# Redesigning a nanobody against NrdI

The starting design was a nanobody that sat with all three CDR loops against NrdI, the class Ib ribonucleoside-diphosphate reductase assembly flavoprotein from Bacilli. Every structure and binding outcome here came from a prediction model, not from experiment.

Target sequence: MIAFASRTGNVRYIISKLGLPNIEISQGLVVNQPFLLFTYTDGLGQTPNIVEQFLLHNSQLCKGVIASGNSNFGQAVFCKPANTISEKYNIPIVRKIELRGFQSDYDAIIEFYNKVIGLVGV

Starting nanobody: QVQLQESGGGLVQAGGSLRLSCTTSGRTISINFLSWFRQAPGEEREFVGAIAVPSGRQDYADSVKGRFTISRDNAKNTFYLQMNSLKTEDTAVYYCAADDEGGVYDEEDMEYWGQGTQVTVSS

The predicted pose of the binder on its target:
């Protein structure tokens, strides 16, 4: 499954294109199966607080991180949450996506999902 | 708040080339994606290609891939659609469209539109 957070709808838009099992992160959410994290980029490359709080309790089953961001503000902040999370929890970066991205971004996520997560509970 | 105007349409023979322009004005800082769409008579408007402004990444419909190229001239606030090896099925009104968030493939996701320019490819 993909656990996601979306502020402006960019992540939610991409989720709708993937067609994979997903859940939107809410306060106190617990995920009891392997998942990919899909986050947006906050402020000047900050990880959203709701995502930070989620990972405090759910990081063990997180198998990869996907981030959406805007490269117009420079590479230092572009999808920086992916780097921060990957370093903190030792999980791979699946894809850094510019806003709503392109089909090749979606294909990359689906390929990683099928290889690492697979169909769980189907 | 953003204005788009296409130009460069016309009549061209099959196998020929044509370059369309999309001139942007107004609050152009709101343009993060620029897409080209086209509509033939009696058909739905279809995606042709798109460019992500910050990165320069591009994507194209399969029907035009390898023949059409999007480029940008930042000094002139203009995007171009270079159309090579034109076919009669490329005949359509061509539109540029822009958005600040993306969703480049679907016309319903685009916030700003040009008026369109006619391209006619004769055999």
């Amino acid at each position: 499954m993909i656990a996601f957070a979306s502020r402006t709808g960019n992540v939610r838009y991409i989720i709708s294109k993937l067609g994979l099992p997903n859940i939107e992160i809410s306060q106190g959410l617990v995920v009891n199966q392997p998942f990919l994290l899909f986050t947006y980029t906050d402020g000047l490359g900050q990880t959203p607080n709701i995502v930070e709080q989620f990972l405090l309790h759910n990081s063990q089953l997180c198998k990869g991180v996907i981030a959406s961001g805007n490269s117009n503000f420079g590479q230092a902040v572009f999808c920086k949450p992916a780097n921060t999370i990957s370093e903190k929890y030792n999980i791979p970066i699946v894809r850094k996506i510019e806003l709503r991205g392109f089909q090749s971004d979606y294909d990359a996520i689906i390929e990683f999902y099928n290889k690492v997560i697979g169909l769980v509970g189907v | 708040q953003v204005q788009l105007q296409e130009s460069g349409g016309g009549l061209v023979q099959a196998g020929g080339s044509l370059r369309l322009s999309c001139t942007t004005s107004g609050r152009t800082i709101s343009i993060n994606f620029l897409s080209w769409f086209r509509q033939a008579p009696g058909e739905e408007r279809e995606f042709v290609g798109a460019i992500a402004v910050p990165s320069g990444r591009q994507d194209y419909a399969d029907s035009v891939k390898g023949r059409f190229t999007i480029s940008r001239d930042n000094a002139k606030n203009t995007f171009y659609l270079q159309m090579n090896s034109l076919k009669t099925e490329d005949t359509a009104v061509y539109y540029c469209a822009a958005d600040d968030e993306g969703g480049v493939y679907d016309e319903e996701d685009m916030e700003y539109w040009g008026q369109g320019t006619q391209v006619t490819v004769s055999s």

Numbering is sequential along each chain, with no antibody scheme. At the centre lay the target's Phe102, a loop residue surrounded by the binder's Phe33, Ala52, Arg57, Asp59, Val104 and Tyr105. CDR2 also reached a target strand at Glu98, while CDR3 met a target helix at Tyr13 and Lys17.

## Step 1: Ala52Ser + Pro54Gly + Tyr105Phe

In CDR2, Ala52 touched target Phe102, and Pro54 rested on target Asn72 and Glu98. In CDR3, Tyr105 lay against target Phe102 and Gln103, hydrogen-bonding to the latter's backbone.

The variant outperformed the start in silico and became the incumbent, the design on which further substitutions were made. Ser52 added a hydrogen bond to target Glu98, Gly54 only grazed the surface, and Phe105 kept just the contact with target Phe102. Elsewhere, binder Asp59 and Gly103 gained hydrogen bonds to the target backbone. These polar contacts may have helped, but no single substitution could be credited.

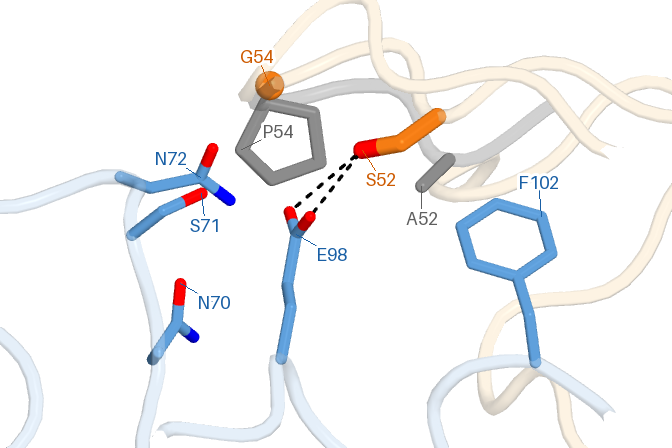
Pro54Gly and Ala52Ser near target Asn72, Glu98 and Phe102, with old side chains gray, new ones orange and target residues blue. In every panel, a dashed line is a polar contact in that particular model; the description keeps to bonds found in a majority of the models.

## Step 2: Glu101Gly + Val104Pro + Asp106Glu

All three lay in CDR3. Glu101 hydrogen-bonded to target Asn10 and Arg100, Val104 contacted target Tyr13, Lys17 and Tyr106, and Asp106 brushed that same lysine.

Predicted affinity was essentially unchanged, so the incumbent stayed. The pose shifted: Gly101 reached target Asn10 through its backbone, Pro104 met target Gly101 and Phe102, and Glu106 bonded to target Tyr13 and Lys17. The new bonds from binder Asp59 and Gly103 vanished, so gains and losses may have cancelled.

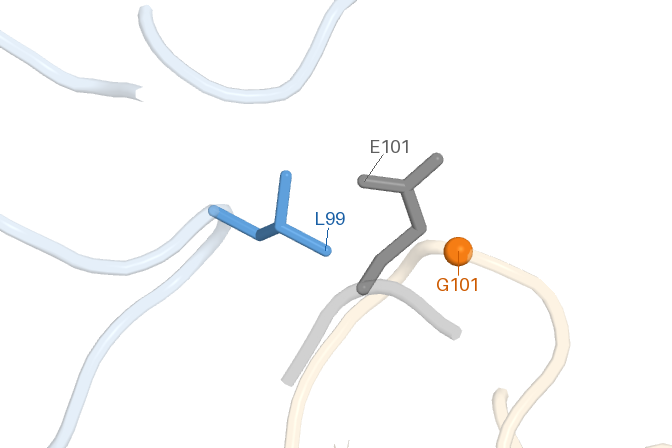
Glu101Gly near target Leu99, with the old binder laid onto the new pose.

## Step 3: Asp59Leu

Asp59, in CDR2, leaned on target Phe102 and hydrogen-bonded to the backbone of target Ser104.

Leucine was expected to reduce affinity sharply, and no reliable pose emerged. Although similar in shape to aspartate, its side chain cannot hydrogen-bond, which probably left a polar backbone group without a partner.

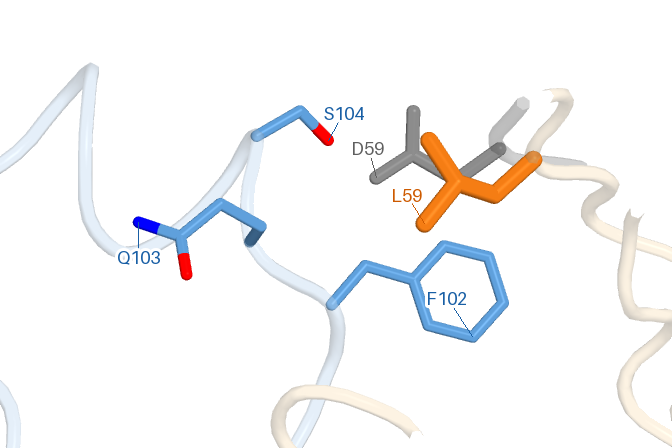
Asp59Leu beside target Phe102, Gln103 and Ser104.

## Step 4: Asp59Lys

The same aspartate, with its hold on target Phe102 and Ser104, was exchanged for a positive residue.

This underperformed the incumbent in silico, though less severely than leucine. Lys59 still touched target Phe102 but lacked the backbone bond. That loss plausibly hurt both variants, with flexible lysine better able to turn toward solvent.

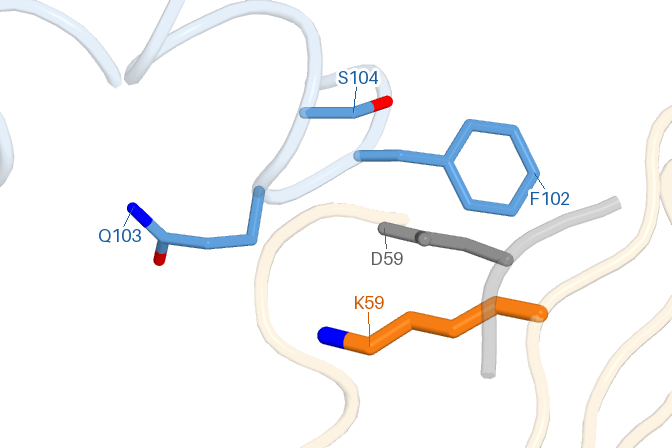
Asp59Lys beside target Phe102, Gln103 and Ser104.

## Step 5: Glu101Gly

CDR3's Glu101 hydrogen-bonded to target Asn10, lay against target Arg100 and paired with that arginine's backbone.

Glycine alone brought a large drop in predicted affinity, and the binder could not be placed with confidence. Lost side-chain contact and a looser loop were likely causes. Step 2 had tolerated this substitution, perhaps because its companions supported a different pose.

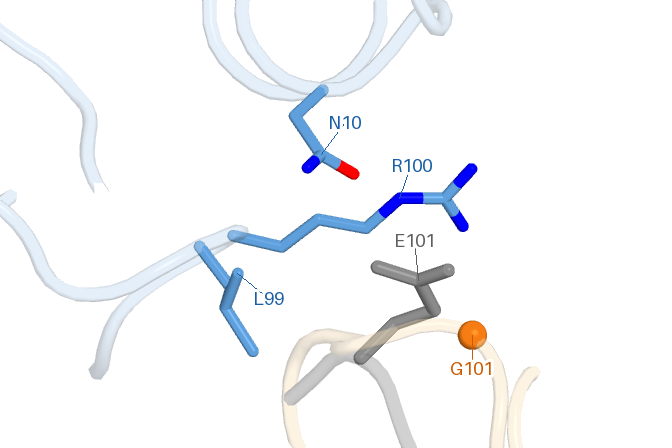
Glu101Gly near target Asn10, Leu99 and Arg100.

## Step 6: Gln58Thr

Gln58 sat between two interface residues of CDR2 but had no lasting contact with the target.

Threonine was expected to enhance affinity and was carried forward. It made no steady contact either, so the contacts did not explain the gain.

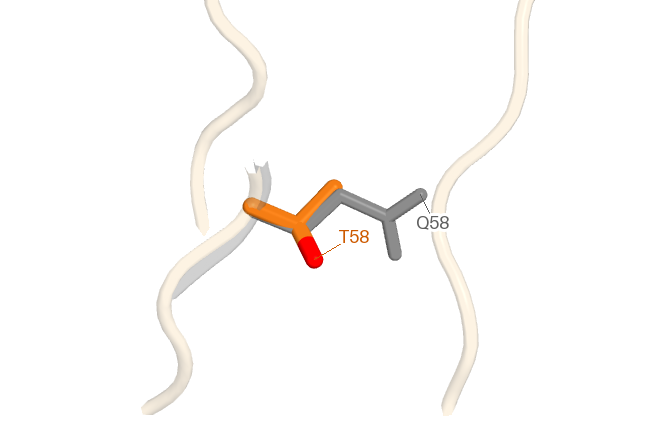
Gln58Thr, with no target residue close enough to draw.

## Step 7: Phe105His

Phe105, in CDR3, rested against target Phe102.

In silico, histidine underperformed the incumbent. It left target Phe102 for Gln103, hydrogen-bonding to that backbone, while nearby CDR3 contacts were reshuffled. The original tyrosine had made the same bond, suggesting that a nonpolar ring mattered more here than a hydrogen-bond donor.

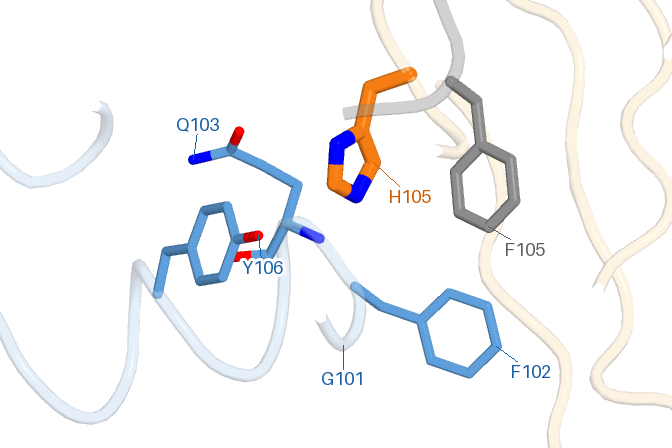
Phe105His among target Phe102, Gln103 and Tyr106.

## Step 8: Phe33Val

From CDR1, Phe33 covered target Leu99 and Phe102.

Valine was predicted to reduce affinity greatly and gave no dependable pose. It was still hydrophobic, but probably too short to span both target residues.

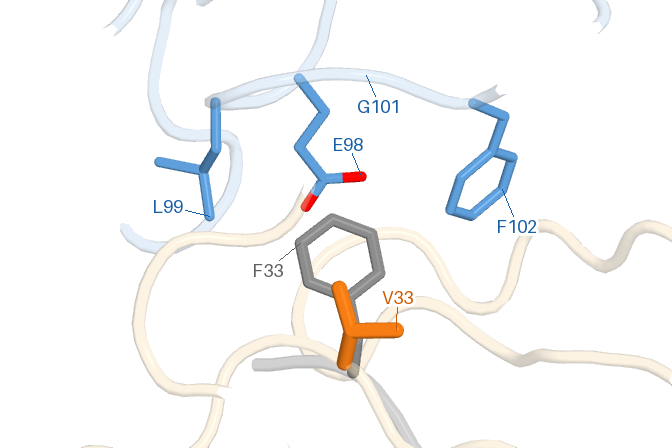
Phe33Val facing target Leu99 and Phe102.

## Step 9: Phe33Tyr + Ile51Leu + Gly102Ser

Binder Phe33 lay on target Leu99 and Phe102. CDR2's Ile51 only skimmed target Phe102, and CDR3's Gly102 grazed target Tyr13, Arg100 and Gly101.

The combination heavily underperformed in silico. Without a trustworthy pose, this step alone could not show which substitution was responsible.

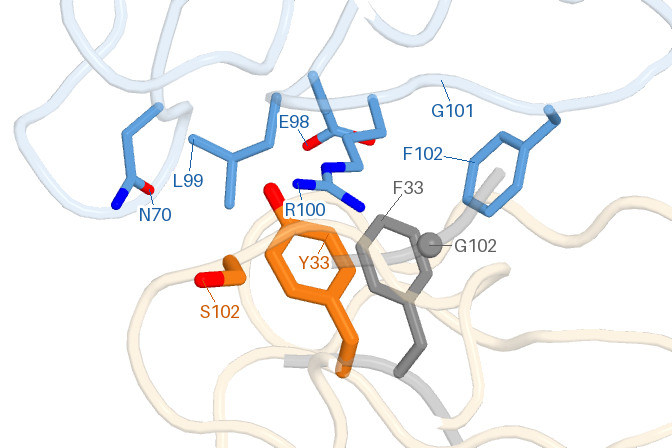
Phe33Tyr and Gly102Ser near target Leu99, Arg100 and Phe102.

## Step 10: Asn32Lys + Gly54Ser + Glu101Gly

CDR1's Asn32 hydrogen-bonded to target Asn72 and touched target Leu99. Binder Gly54 brushed target Ser71, Asn72 and Glu98, while binder Glu101 held target Asn10 and Arg100.

Expected affinity fell steeply, and the placement was uncertain. Glu101Gly had done as much alone and might have sufficed, leaving the effects of the other two unresolved.

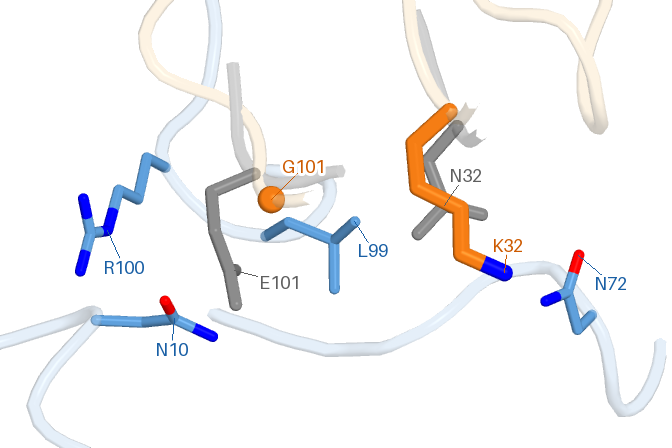
Glu101Gly and Asn32Lys near target Asn10, Asn72, Leu99 and Arg100.

## Step 11: Arg57Ile

CDR2's Arg57 lay on target Phe102, hydrogen-bonded to target Ser104 and formed a salt bridge with target Asp105. It also sat near a like charge, the target's Arg95.

Isoleucine was expected to reduce affinity. It kept the contact with target Phe102 but lost both polar interactions, which were apparently worth more than any relief from repulsion.

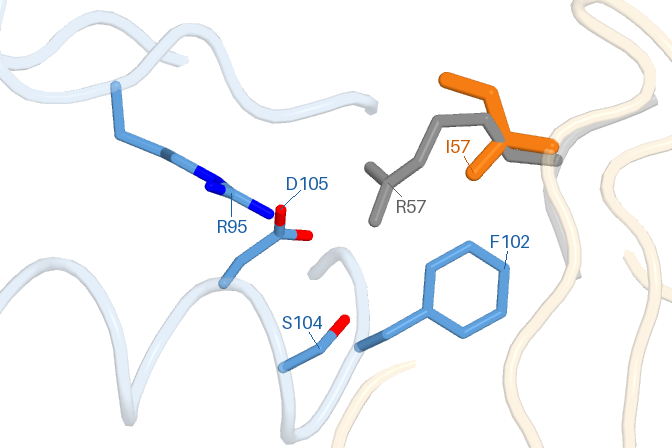
Arg57Ile among target Arg95, Phe102, Ser104 and Asp105.

## Step 12: Ile51Val + Asp59Gly + Gly102Tyr

Binder Ile51 and Gly102 made only glancing contacts, whereas Asp59 engaged target Phe102 and Ser104.

This variant fell far below the incumbent in silico, with no credible pose. Losing the aspartate was a plausible cause, given steps 3 and 4, although a bulky tyrosine might also have crowded the interface.

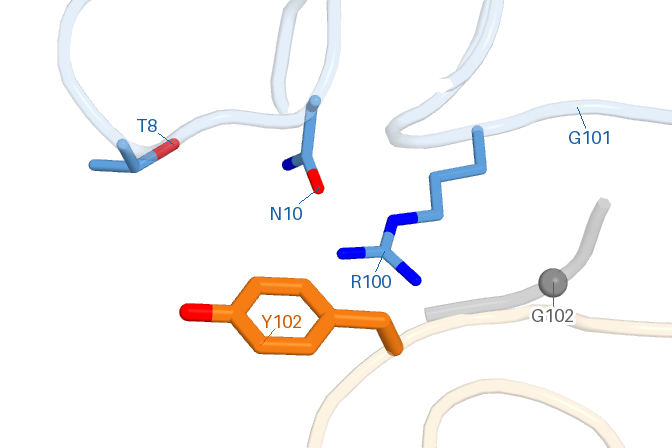
Gly102Tyr near target Thr8, Asn10, Arg100 and Gly101, with the variant laid onto the earlier design's pose.

## Step 13: Gly103Val

CDR3's Gly103 shared a backbone-to-backbone hydrogen bond with target Gly101.

Valine outperformed glycine in silico, making this variant the incumbent. Val103 gave up that bond and settled against target Tyr13. Binder Glu101 lost its bond to target Asn10 but gained a salt bridge with target Arg100, and binder Phe33 reached target Glu98. Nonpolar contact with the tyrosine, along with the new charge pair, probably outweighed the losses.

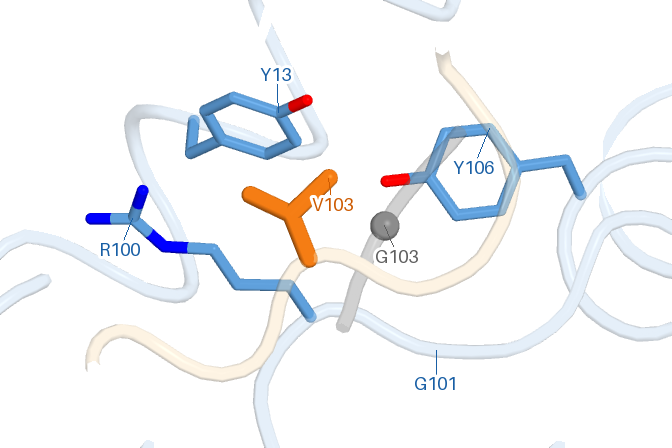
Gly103Val near target Tyr13, Arg100, Gly101 and Tyr106.

## Step 14: Phe33Tyr

Binder Phe33 now contacted target Glu98, Leu99 and Phe102, and this substitution added a hydroxyl to its ring.

A large reduction in affinity was predicted, with no reliable pose. The site may have lacked room or a partner for the hydroxyl. Together with valine's result, this suggested a closely fitted nonpolar site, and it could have accounted for step 9.

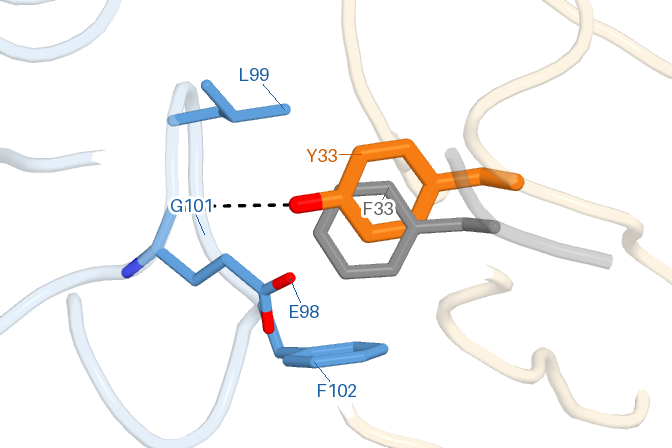
Phe33Tyr facing target Glu98, Leu99 and Phe102.

## Step 15: Ser55Pro

Ser55, in CDR2, hydrogen-bonded to target Glu98.

Proline underperformed by a wide margin in silico, leaving the pose undetermined and the incumbent in place. It could donate no hydrogen bond, and its ring may also have distorted the loop.

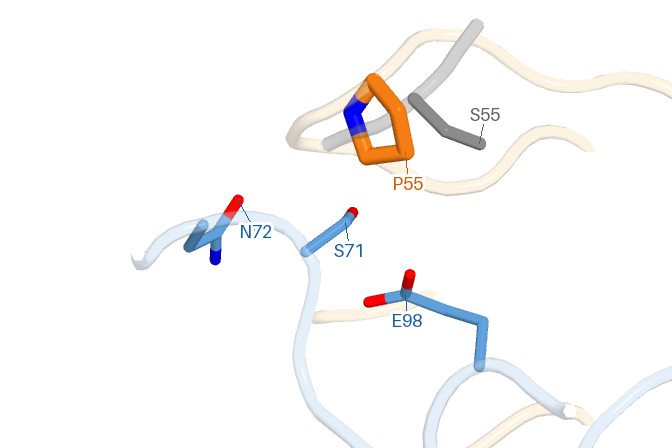
Ser55Pro near target Ser71, Asn72 and Glu98.

## Ala52Ser + Pro54Gly + Gln58Thr + Gly103Val + Tyr105Phe

The best design combined the substitutions from steps 1, 6 and 13. It far outperformed the start in silico, although confidence in its predicted interface was only moderate.

Final nanobody: QVQLQESGGGLVQAGGSLRLSCTTSGRTISINFLSWFRQAPGEEREFVGAISVGSGRTDYADSVKGRFTISRDNAKNTFYLQMNSLKTEDTAVYYCAADDEGVVFDEEDMEYWGQGTQVTVSS

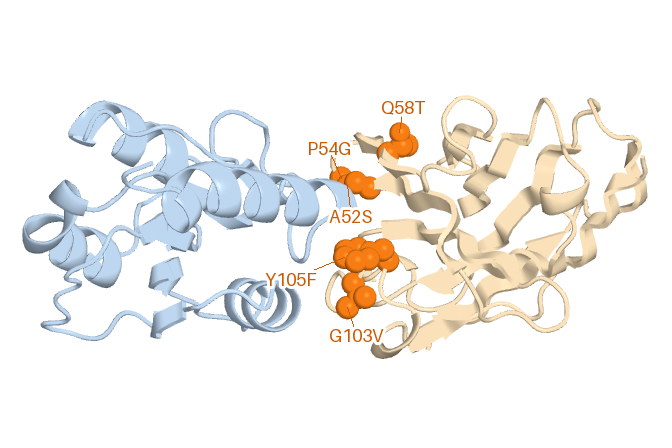
The final complex, with the target pale blue, the binder pale orange and side chains that differ from the start as orange spheres.

## What NrdI wanted from a binder

The predictions favored a nonpolar collar around target Phe102, with phenylalanines at binder positions 33 and 105, and a valine at 103 against target Tyr13.

Around that core, they favored matched polar partners. Binder Ser52 and Ser55 offered small hydrogen-bond donors to target Glu98, Arg57 paired with target Asp105, Asp59 bonded to target Ser104, and Glu101 paired with target Arg100. Binder Asp106 and Asp109 met target Lys17, though neither was tested alone.

The predictions argued most strongly against shrinking or hydroxylating binder Phe33, putting proline at 55 or leucine at 59, and trimming Glu101 to glycine on its own. Isoleucine at 57, lysine at 59 and histidine at 105 carried smaller but clear predicted costs.